# Side-chain edits to a minibinder against a Methanomicrobiaceae nuclease

This site asks a binder to cover nonpolar side chains and an exposed stretch of strand backbone while accommodating the charged and polar groups around them. It belongs to the Phage-Barnase-EndoU-ColicinE5/D-RelE like nuclease 3 domain-containing protein from Methanomicrobiaceae.

Target sequence, possibly one domain of the protein: MNLSTFLQLLPKLKPENIKSSKHFAIRHEERKDKTIPDIEGIHQMLISGEPVSVSKQDNEKFEIMFNLNENHDLVMVVAVKSTNPEIIINLITCYKKEINRRMK

Starting minibinder, 91 residues: QKLPVSLALAAAAGGDRDAVERLERMPISEIVRSYERYFSRYPGRSRRERYELALRSARRHERIARRRGDRRAARLFRRIIRELERLIAEQ

The two are predicted to dock like this:
């Protein structure tokens, strides 16, 4: 799936089509960081957010960065499958990245 | 409808050729305005500060394109970077 197609399909993503791995679920629970959104928050960001950057990693994987606040971005790595006419997104990882230390 | 300019910038950094071609045909001032407008929603920031945030974002886009070996996309972002540097110097 090319990047433009992926971006055009995101607003139509259904919450039940967001899957997560066992590794993701364990890591997310262990962090207990309230500023990292739960699945419902991730869904809202994916369907209505304005990413700072989107890049195709390997295979059918995309890295998506959203601005979370003045000091942090949120980075998501997802694997995507098309089931025509829908997409299924598997959340591989989700983490905060600092902004202020990279002013230049 | 076409993708918003902000999504086209994100897609161009990721290697989408249609996004790169679209952005190459746009006036540079429209692209810079899209970066500035994105950051204008943060209260208390000066115009200079918004340009500096935009410059950081454009530099990240260039690095992403360069890491992929995409010289065309990297040149596009270099043009945007030069314009942002000019605008910052004028503040």
């Amino acid at each position: 799936m090319n990047l433009s197609t992926f971006l055009q399909l995101l607003p139509k993503l259904k919450p039940e089509n967001i899957k997560s791995s066992k590794h993701f679920a364990i890591r997310h629970e262990e962090r207990k960081d309230k500023t990292i959104p739960d699945i419902e928050g991730i869904h809202q960001m994916l369907i209505s957010g304005e990413p700072v950057s989107v890049s195709k990693q390997d295979n059918e994987k995309f890295e998506i960065m959203f601005n979370l606040n003045e000091n942090h971005d949120l980075v998501m790595v997802v694997a995507v499958k098309s089931t025509n006419p829908e997409i299924i997104i598997n959340l591989i990882t989700c983490y905060k990245k600092e902004i202020n230390r990279r002013m230049k | 409808q076409k993708l918003p300019v902000s999504l086209a910038l994100a897609a161009a950094a990721g290697g989408d050729r249609d996004a790169v071609e679209r952005l190459e045909r746009m006036p540079i001032s429209e692209i810079v305005r899209s970066y500035e407008r994105y950051f204008s929603r943060y209260p208390g920031r000066s115009r200079r500060e918004r340009y500096e945030l935009a410059l950081r974002s454009a530099r990240r886009h260039e690095r992403i394109a360069r890491r992929r070996g995409d010289r065309r996309a990297a040149r596009l972002f270099r043009r945007i970077i030069r314009e942002l540097e000019r605008l910052i110097a004028e503040q």

All structures and binding outcomes here are computed, not measured. Each round edits the baseline, meaning the best design so far, and is compared with it.

Round 1. The Y38N variant, edited in helix 3, has greatly improved predicted binding and becomes the baseline. Tyr38 only grazes target Glu50, Val52 and Asn67, and the smaller Asn38 grazes Glu50 alone. Elsewhere, binder Leu3 and Arg63 gain packing against target Ser4 and Met103, and the binder's Gly14 backbone hydrogen-bonds to target Ser55. The contacts at position 38 do not explain the gain.

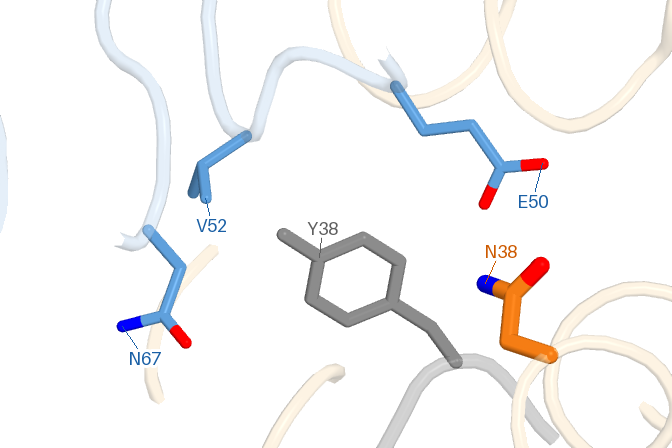
Y38N beside target Glu50, Val52 and Asn67, with the old side chain gray, the new one orange and target residues blue. Here and below, any dashes link polar atoms that lie close in one sampled model; the text counts only contacts that most of the models share.

Round 2. With S6H and Y35Q, the binder is predicted to rank above the baseline, and both edits carry forward. In helix 1, His6 lies against target Glu50, where Ser6 has no lasting contact; position 35 in helix 3 has none either way. Binder Arg41 gains a salt bridge to Glu50 and binder Ile64 meets target Val52, while contacts from binder Gly14, Arg60 and Arg63 lapse. Engaging Glu50 may help, but neither edit is isolated.

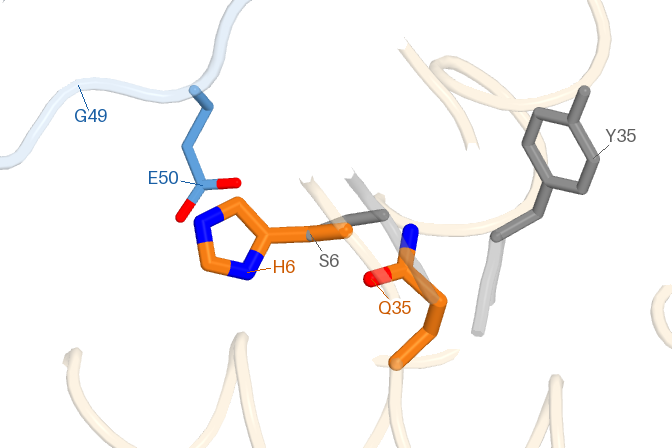
S6H and Y35Q, shown with target Gly49 and Glu50.

Round 3. Together, A10L and R60T are predicted to weaken binding and are dropped. Ala10 in helix 1 fits against target Pro51, Ser53 and Val54; leucine keeps the backbone hydrogen bond to Val54 but rests on Pro51 and Val52. In helix 4, Thr60 trades arginine's salt bridge to target Asp73 and contact with Ile99 for packing against Val52. Either change could be responsible.

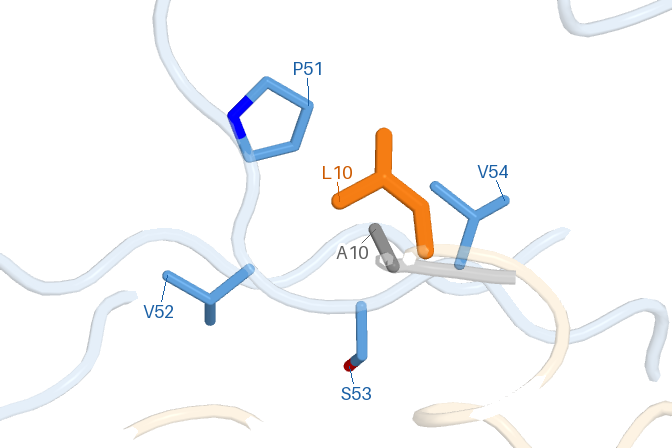
A10L beside target Pro51, Val52, Ser53 and Val54.

Round 4. The A10Q variant is severely impaired in modelled binding. It has no reliable bound arrangement, so its contacts cannot be read. The close fit of alanine's methyl group suggests that glutamine lacks room where the two backbones meet.

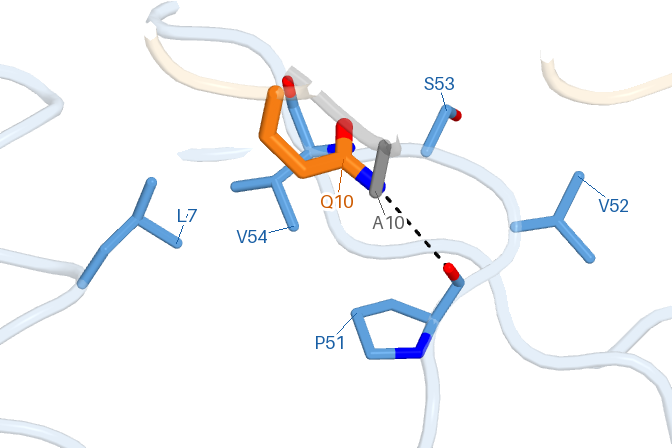
A10Q with target Leu7 and Pro51 through Val54.

Round 5. With A13I, the binder is expected to fall far below the baseline. Ala13 in helix 1 skims target Val52 and Ser53. Isoleucine presses against Ser53, while binder Ile64 loses both of those partners. The branched side chain may hold the binder away from the strand.

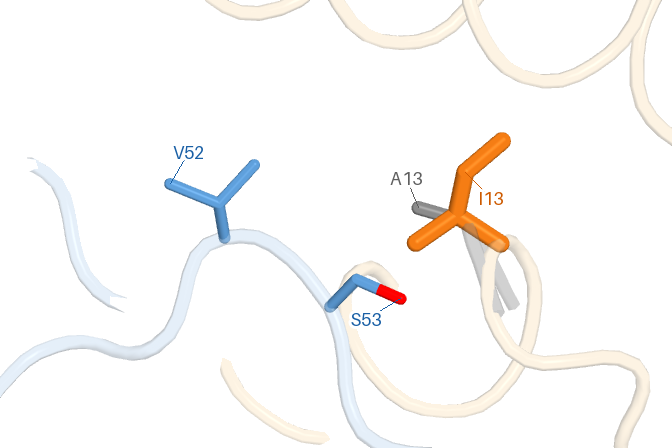
A13I beside target Val52 and Ser53.

Round 6. I64A is predicted to leave binding about the same, so the baseline stands. Shortening this helix 4 side chain removes most of its contact with target Val52 and Ser53. Binder Ala13 now meets Ser53, and binder Arg60 moves from target Asp73 and Ile99 to Val52 and Asn67, perhaps compensating.

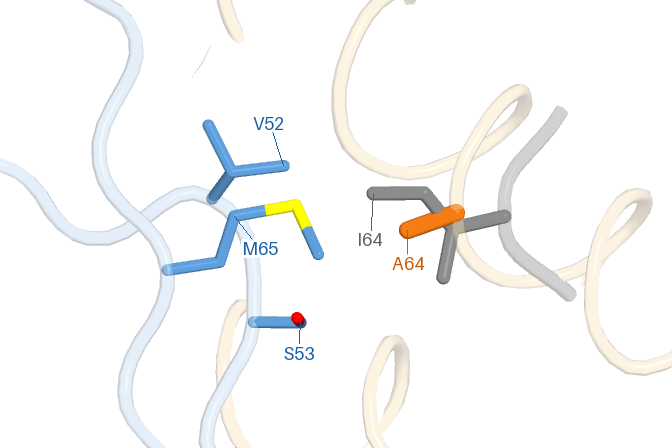
I64A beside target Val52, Ser53 and Met65.

Round 7. The variant with G14Y and I64S is greatly impaired in predicted binding. Gly14 in helix 1 lies lightly along target Ser53 to Ser55, whereas Tyr14 sits against Val54. Ser64 loses isoleucine's contacts, the binder shifts, and its Ala10 leaves target Ser53. Bulk at position 14, polarity at 64, or both could be the cause.

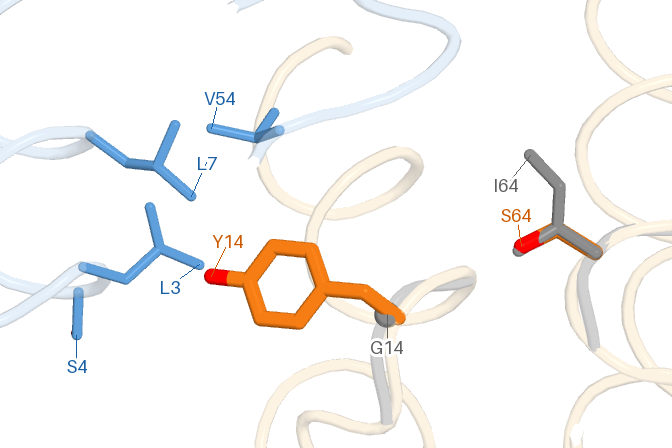
G14Y and I64S with target Leu3, Ser4, Leu7 and Val54, the old binder overlaid on the new pose.

Round 8. With R67L, the binder ranks alongside the baseline in prediction, and the edit is not kept. Arg67 in helix 4 rests on target Asn100 and hydrogen-bonds to its backbone. Leucine loses that bond but contacts both Asn100 and Met103, plausibly an even exchange.

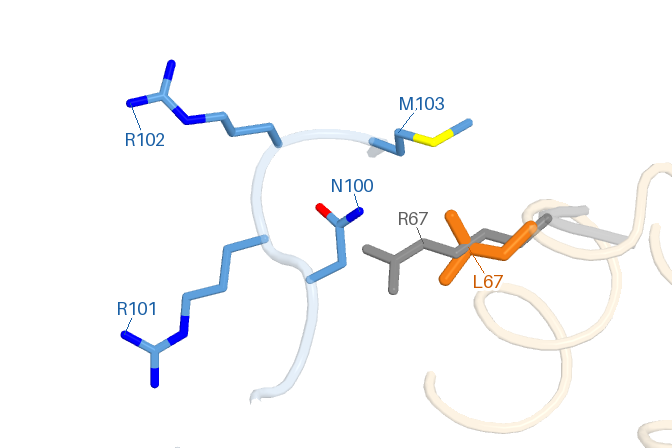
R67L beside target Asn100 through Met103.

Round 9. The pair L3M and L7I is computed to weaken binding. In the binder's opening loop, Met3 contacts target Ser4 and Leu7, just as leucine does. In helix 1, Ile7 keeps target Pro51 and adds target Leu7. These similar contacts leave the decline unexplained.

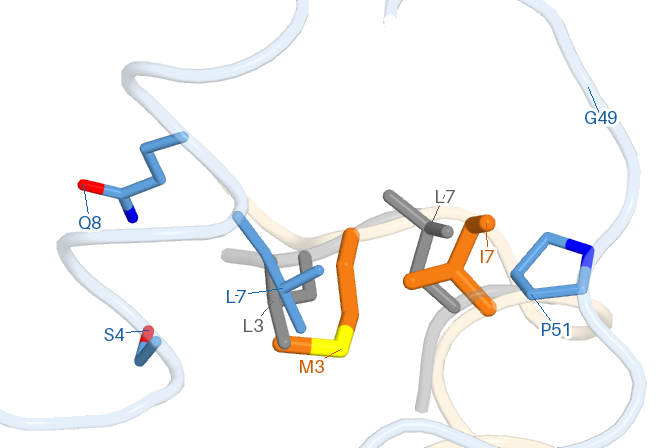
L3M and L7I with target Ser4, Leu7, Gln8 and Pro51.

Round 10. Predicted binding of the A10R variant is severely impaired. The binder can no longer be placed on the target with confidence. Long, charged arginine probably cannot occupy alanine's space against target Pro51, Ser53 and Val54, consistent with the leucine and glutamine variants.

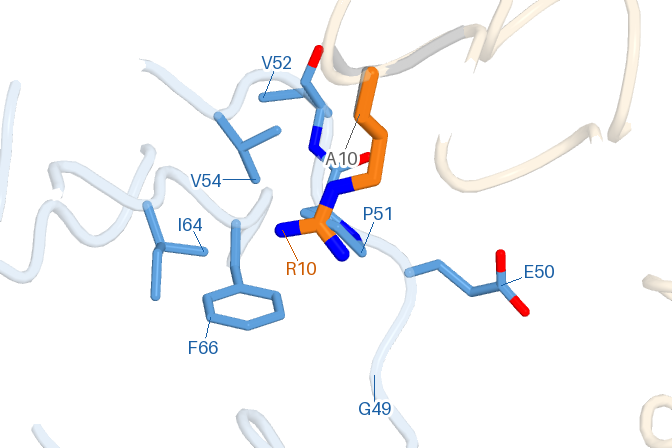
A10R overlaid on the earlier design's pose, with target Glu50, Pro51, Val52, Val54 and Phe66.

Round 11. With R67E, the binder is expected to rank level with the baseline, which stays. Glutamate gives up arginine's contacts with target Asn100 and lies against Met103, as binder Arg63 now does. Tolerance of a charge reversal suggests that position 67 needs no positive charge.

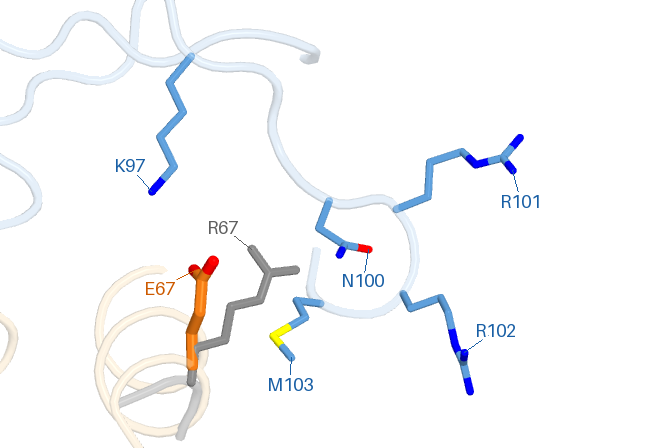
R67E beside target Lys97 and Asn100 through Met103.

Round 12. Y42F is predicted to make little difference to binding and is not adopted. Tyr42, in a binder loop, only brushes target Glu50, and phenylalanine has no persistent partner. The hydroxyl therefore seems dispensable in this baseline.

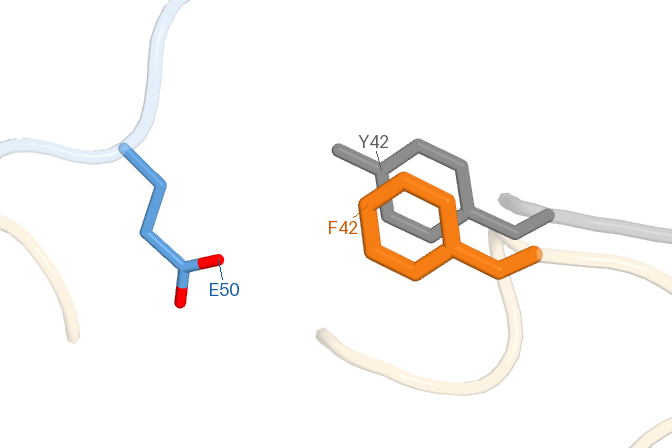
Y42F with target Glu50.

Round 13. The variant with F39Y and I64L is essentially unchanged in modelled binding, and neither edit is kept. Position 39 in helix 3 stays at the fringe of target Glu50 with either ring. Leu64 retains target Val52 but loses Ser53, again suggesting that isoleucine's exact shape is unnecessary.

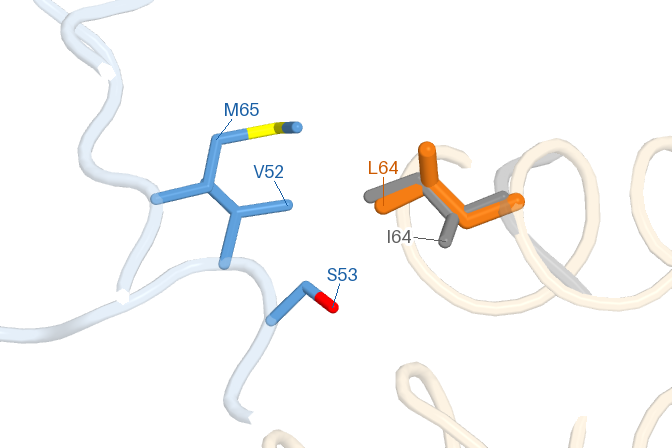
I64L beside target Val52, Ser53 and Met65.

Round 14. With K2Y and N38Y, the binder is predicted to rank alongside the baseline, which stands. Loop position 2 remains marginal to target Gln8. Tyr38 replaces asparagine's hydrogen bond to target Glu50 with packing; binder Arg41 loses its salt bridge there, while binder Phe39 and Ser57 gain contacts with the same glutamate. Restoring tyrosine thus does not undo round 1, suggesting that its effect depends on the surrounding sequence.

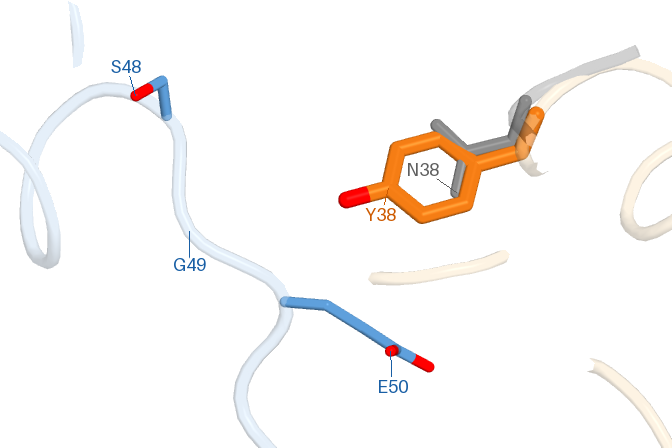
N38Y beside target Ser48, Gly49 and Glu50.

Round 15. L7I alone is computed to leave binding about the same and is not carried forward. Isoleucine again preserves leucine's contact with target Pro51 and adds target Leu7. The loss in round 9 therefore probably comes from L3M, alone or in combination with this edit.

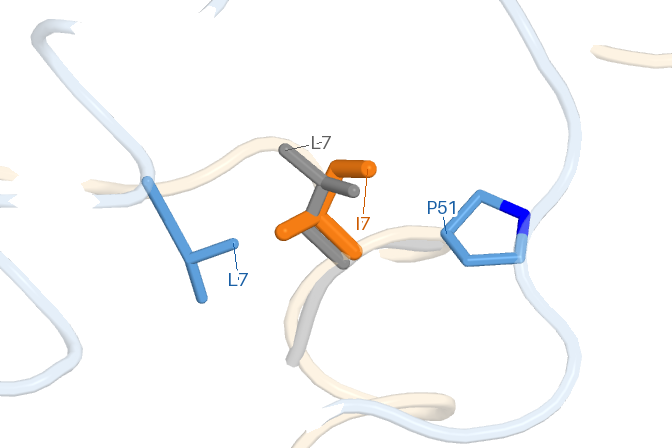
L7I beside target Leu7 and Pro51.

Round 16. The variant with L3S and R60F has greatly impaired predicted binding. Ser3 loses leucine's hold on target Ser4 and Leu7. Phe60 cannot form arginine's salt bridge to target Asp73 and instead covers Val52, Ser53 and Met65, with the binder docked differently. The new aromatic contacts apparently do not offset the losses, though the two edits cannot be separated.

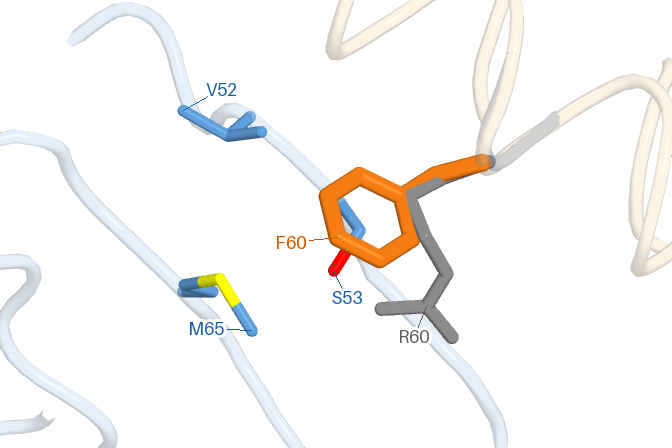
R60F with target Val52, Ser53 and Met65, the old binder overlaid on the new pose.

Round 17. With D16G, the binder is expected to match the baseline roughly, and Asp16 stays. Removing this loop side chain loosens contact with target Leu3, but binder Ala11 picks up that residue, which may balance the loss.

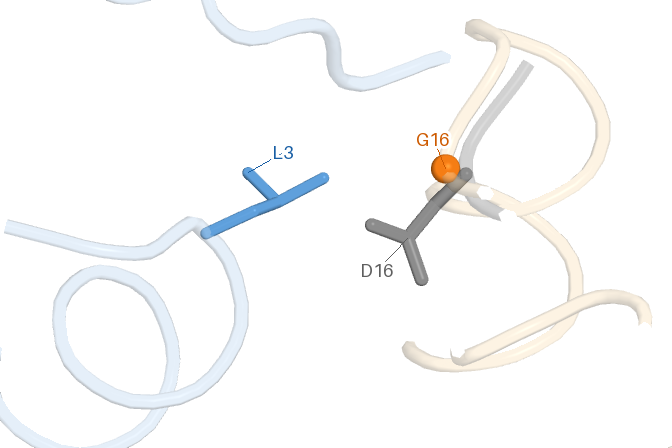
D16G beside target Leu3.

Round 18. N38R is predicted to leave binding much as it is and is not kept. Arginine replaces asparagine's hydrogen bond to target Glu50 with packing and a salt bridge. The cost of desolvating the charges and ordering a long side chain may cancel the attraction.

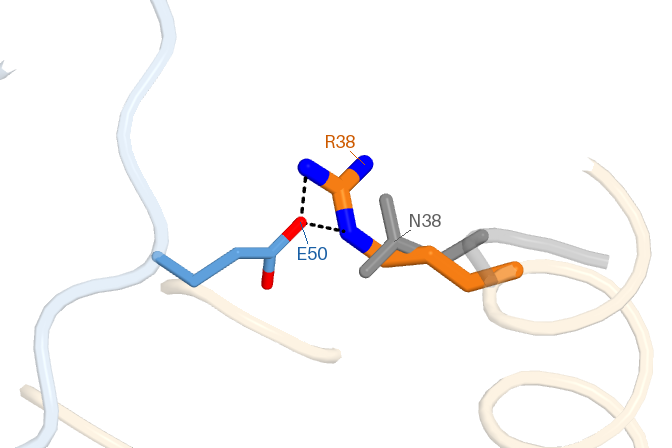
N38R beside target Glu50.

The best design overall comes from round 2 and carries S6H, Y35Q and Y38N. It is predicted to bind far better than the start, with a confidently modelled interface.

Final sequence: QKLPVHLALAAAAGGDRDAVERLERMPISEIVRSQERNFSRYPGRSRRERYELALRSARRHERIARRRGDRRAARLFRRIIRELERLIAEQ

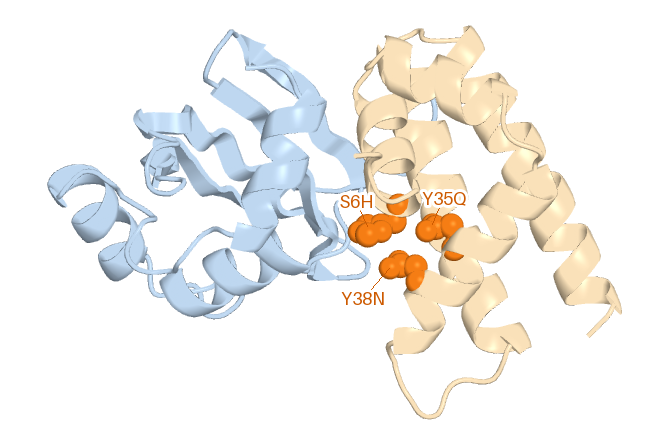
The whole final complex, with the target pale blue, the binder pale orange and side chains that differ from the start as orange spheres.

The predictions favor a binder whose helix 1 lies close against target Pro51 to Val54. Binder Ala10, with its backbone hydrogen bond to Val54, and binder Ala13 are best kept small, and Gly14 may be too, although it is changed only in a pair. Leucine is favored at binder position 3, against target Ser4 and Leu7, while leucine or isoleucine serves at position 7.

In helix 4, the predictions support keeping Arg60 near target Asp73, though its replacements come only in pairs and its salt bridge can lapse without evident cost. Binder His61 hydrogen-bonds to the target's Val52 backbone but is untested. Binder position 64 accepts isoleucine, leucine or alanine. Target Glu50 is met by the polar or basic side chains of binder His6, Asn38 and Arg41, with no predicted gain from another positive charge at 38. Binder positions 16, 42 and 67 tolerate the edits tried. The clearest thing to avoid is added bulk where helix 1 meets the target strand.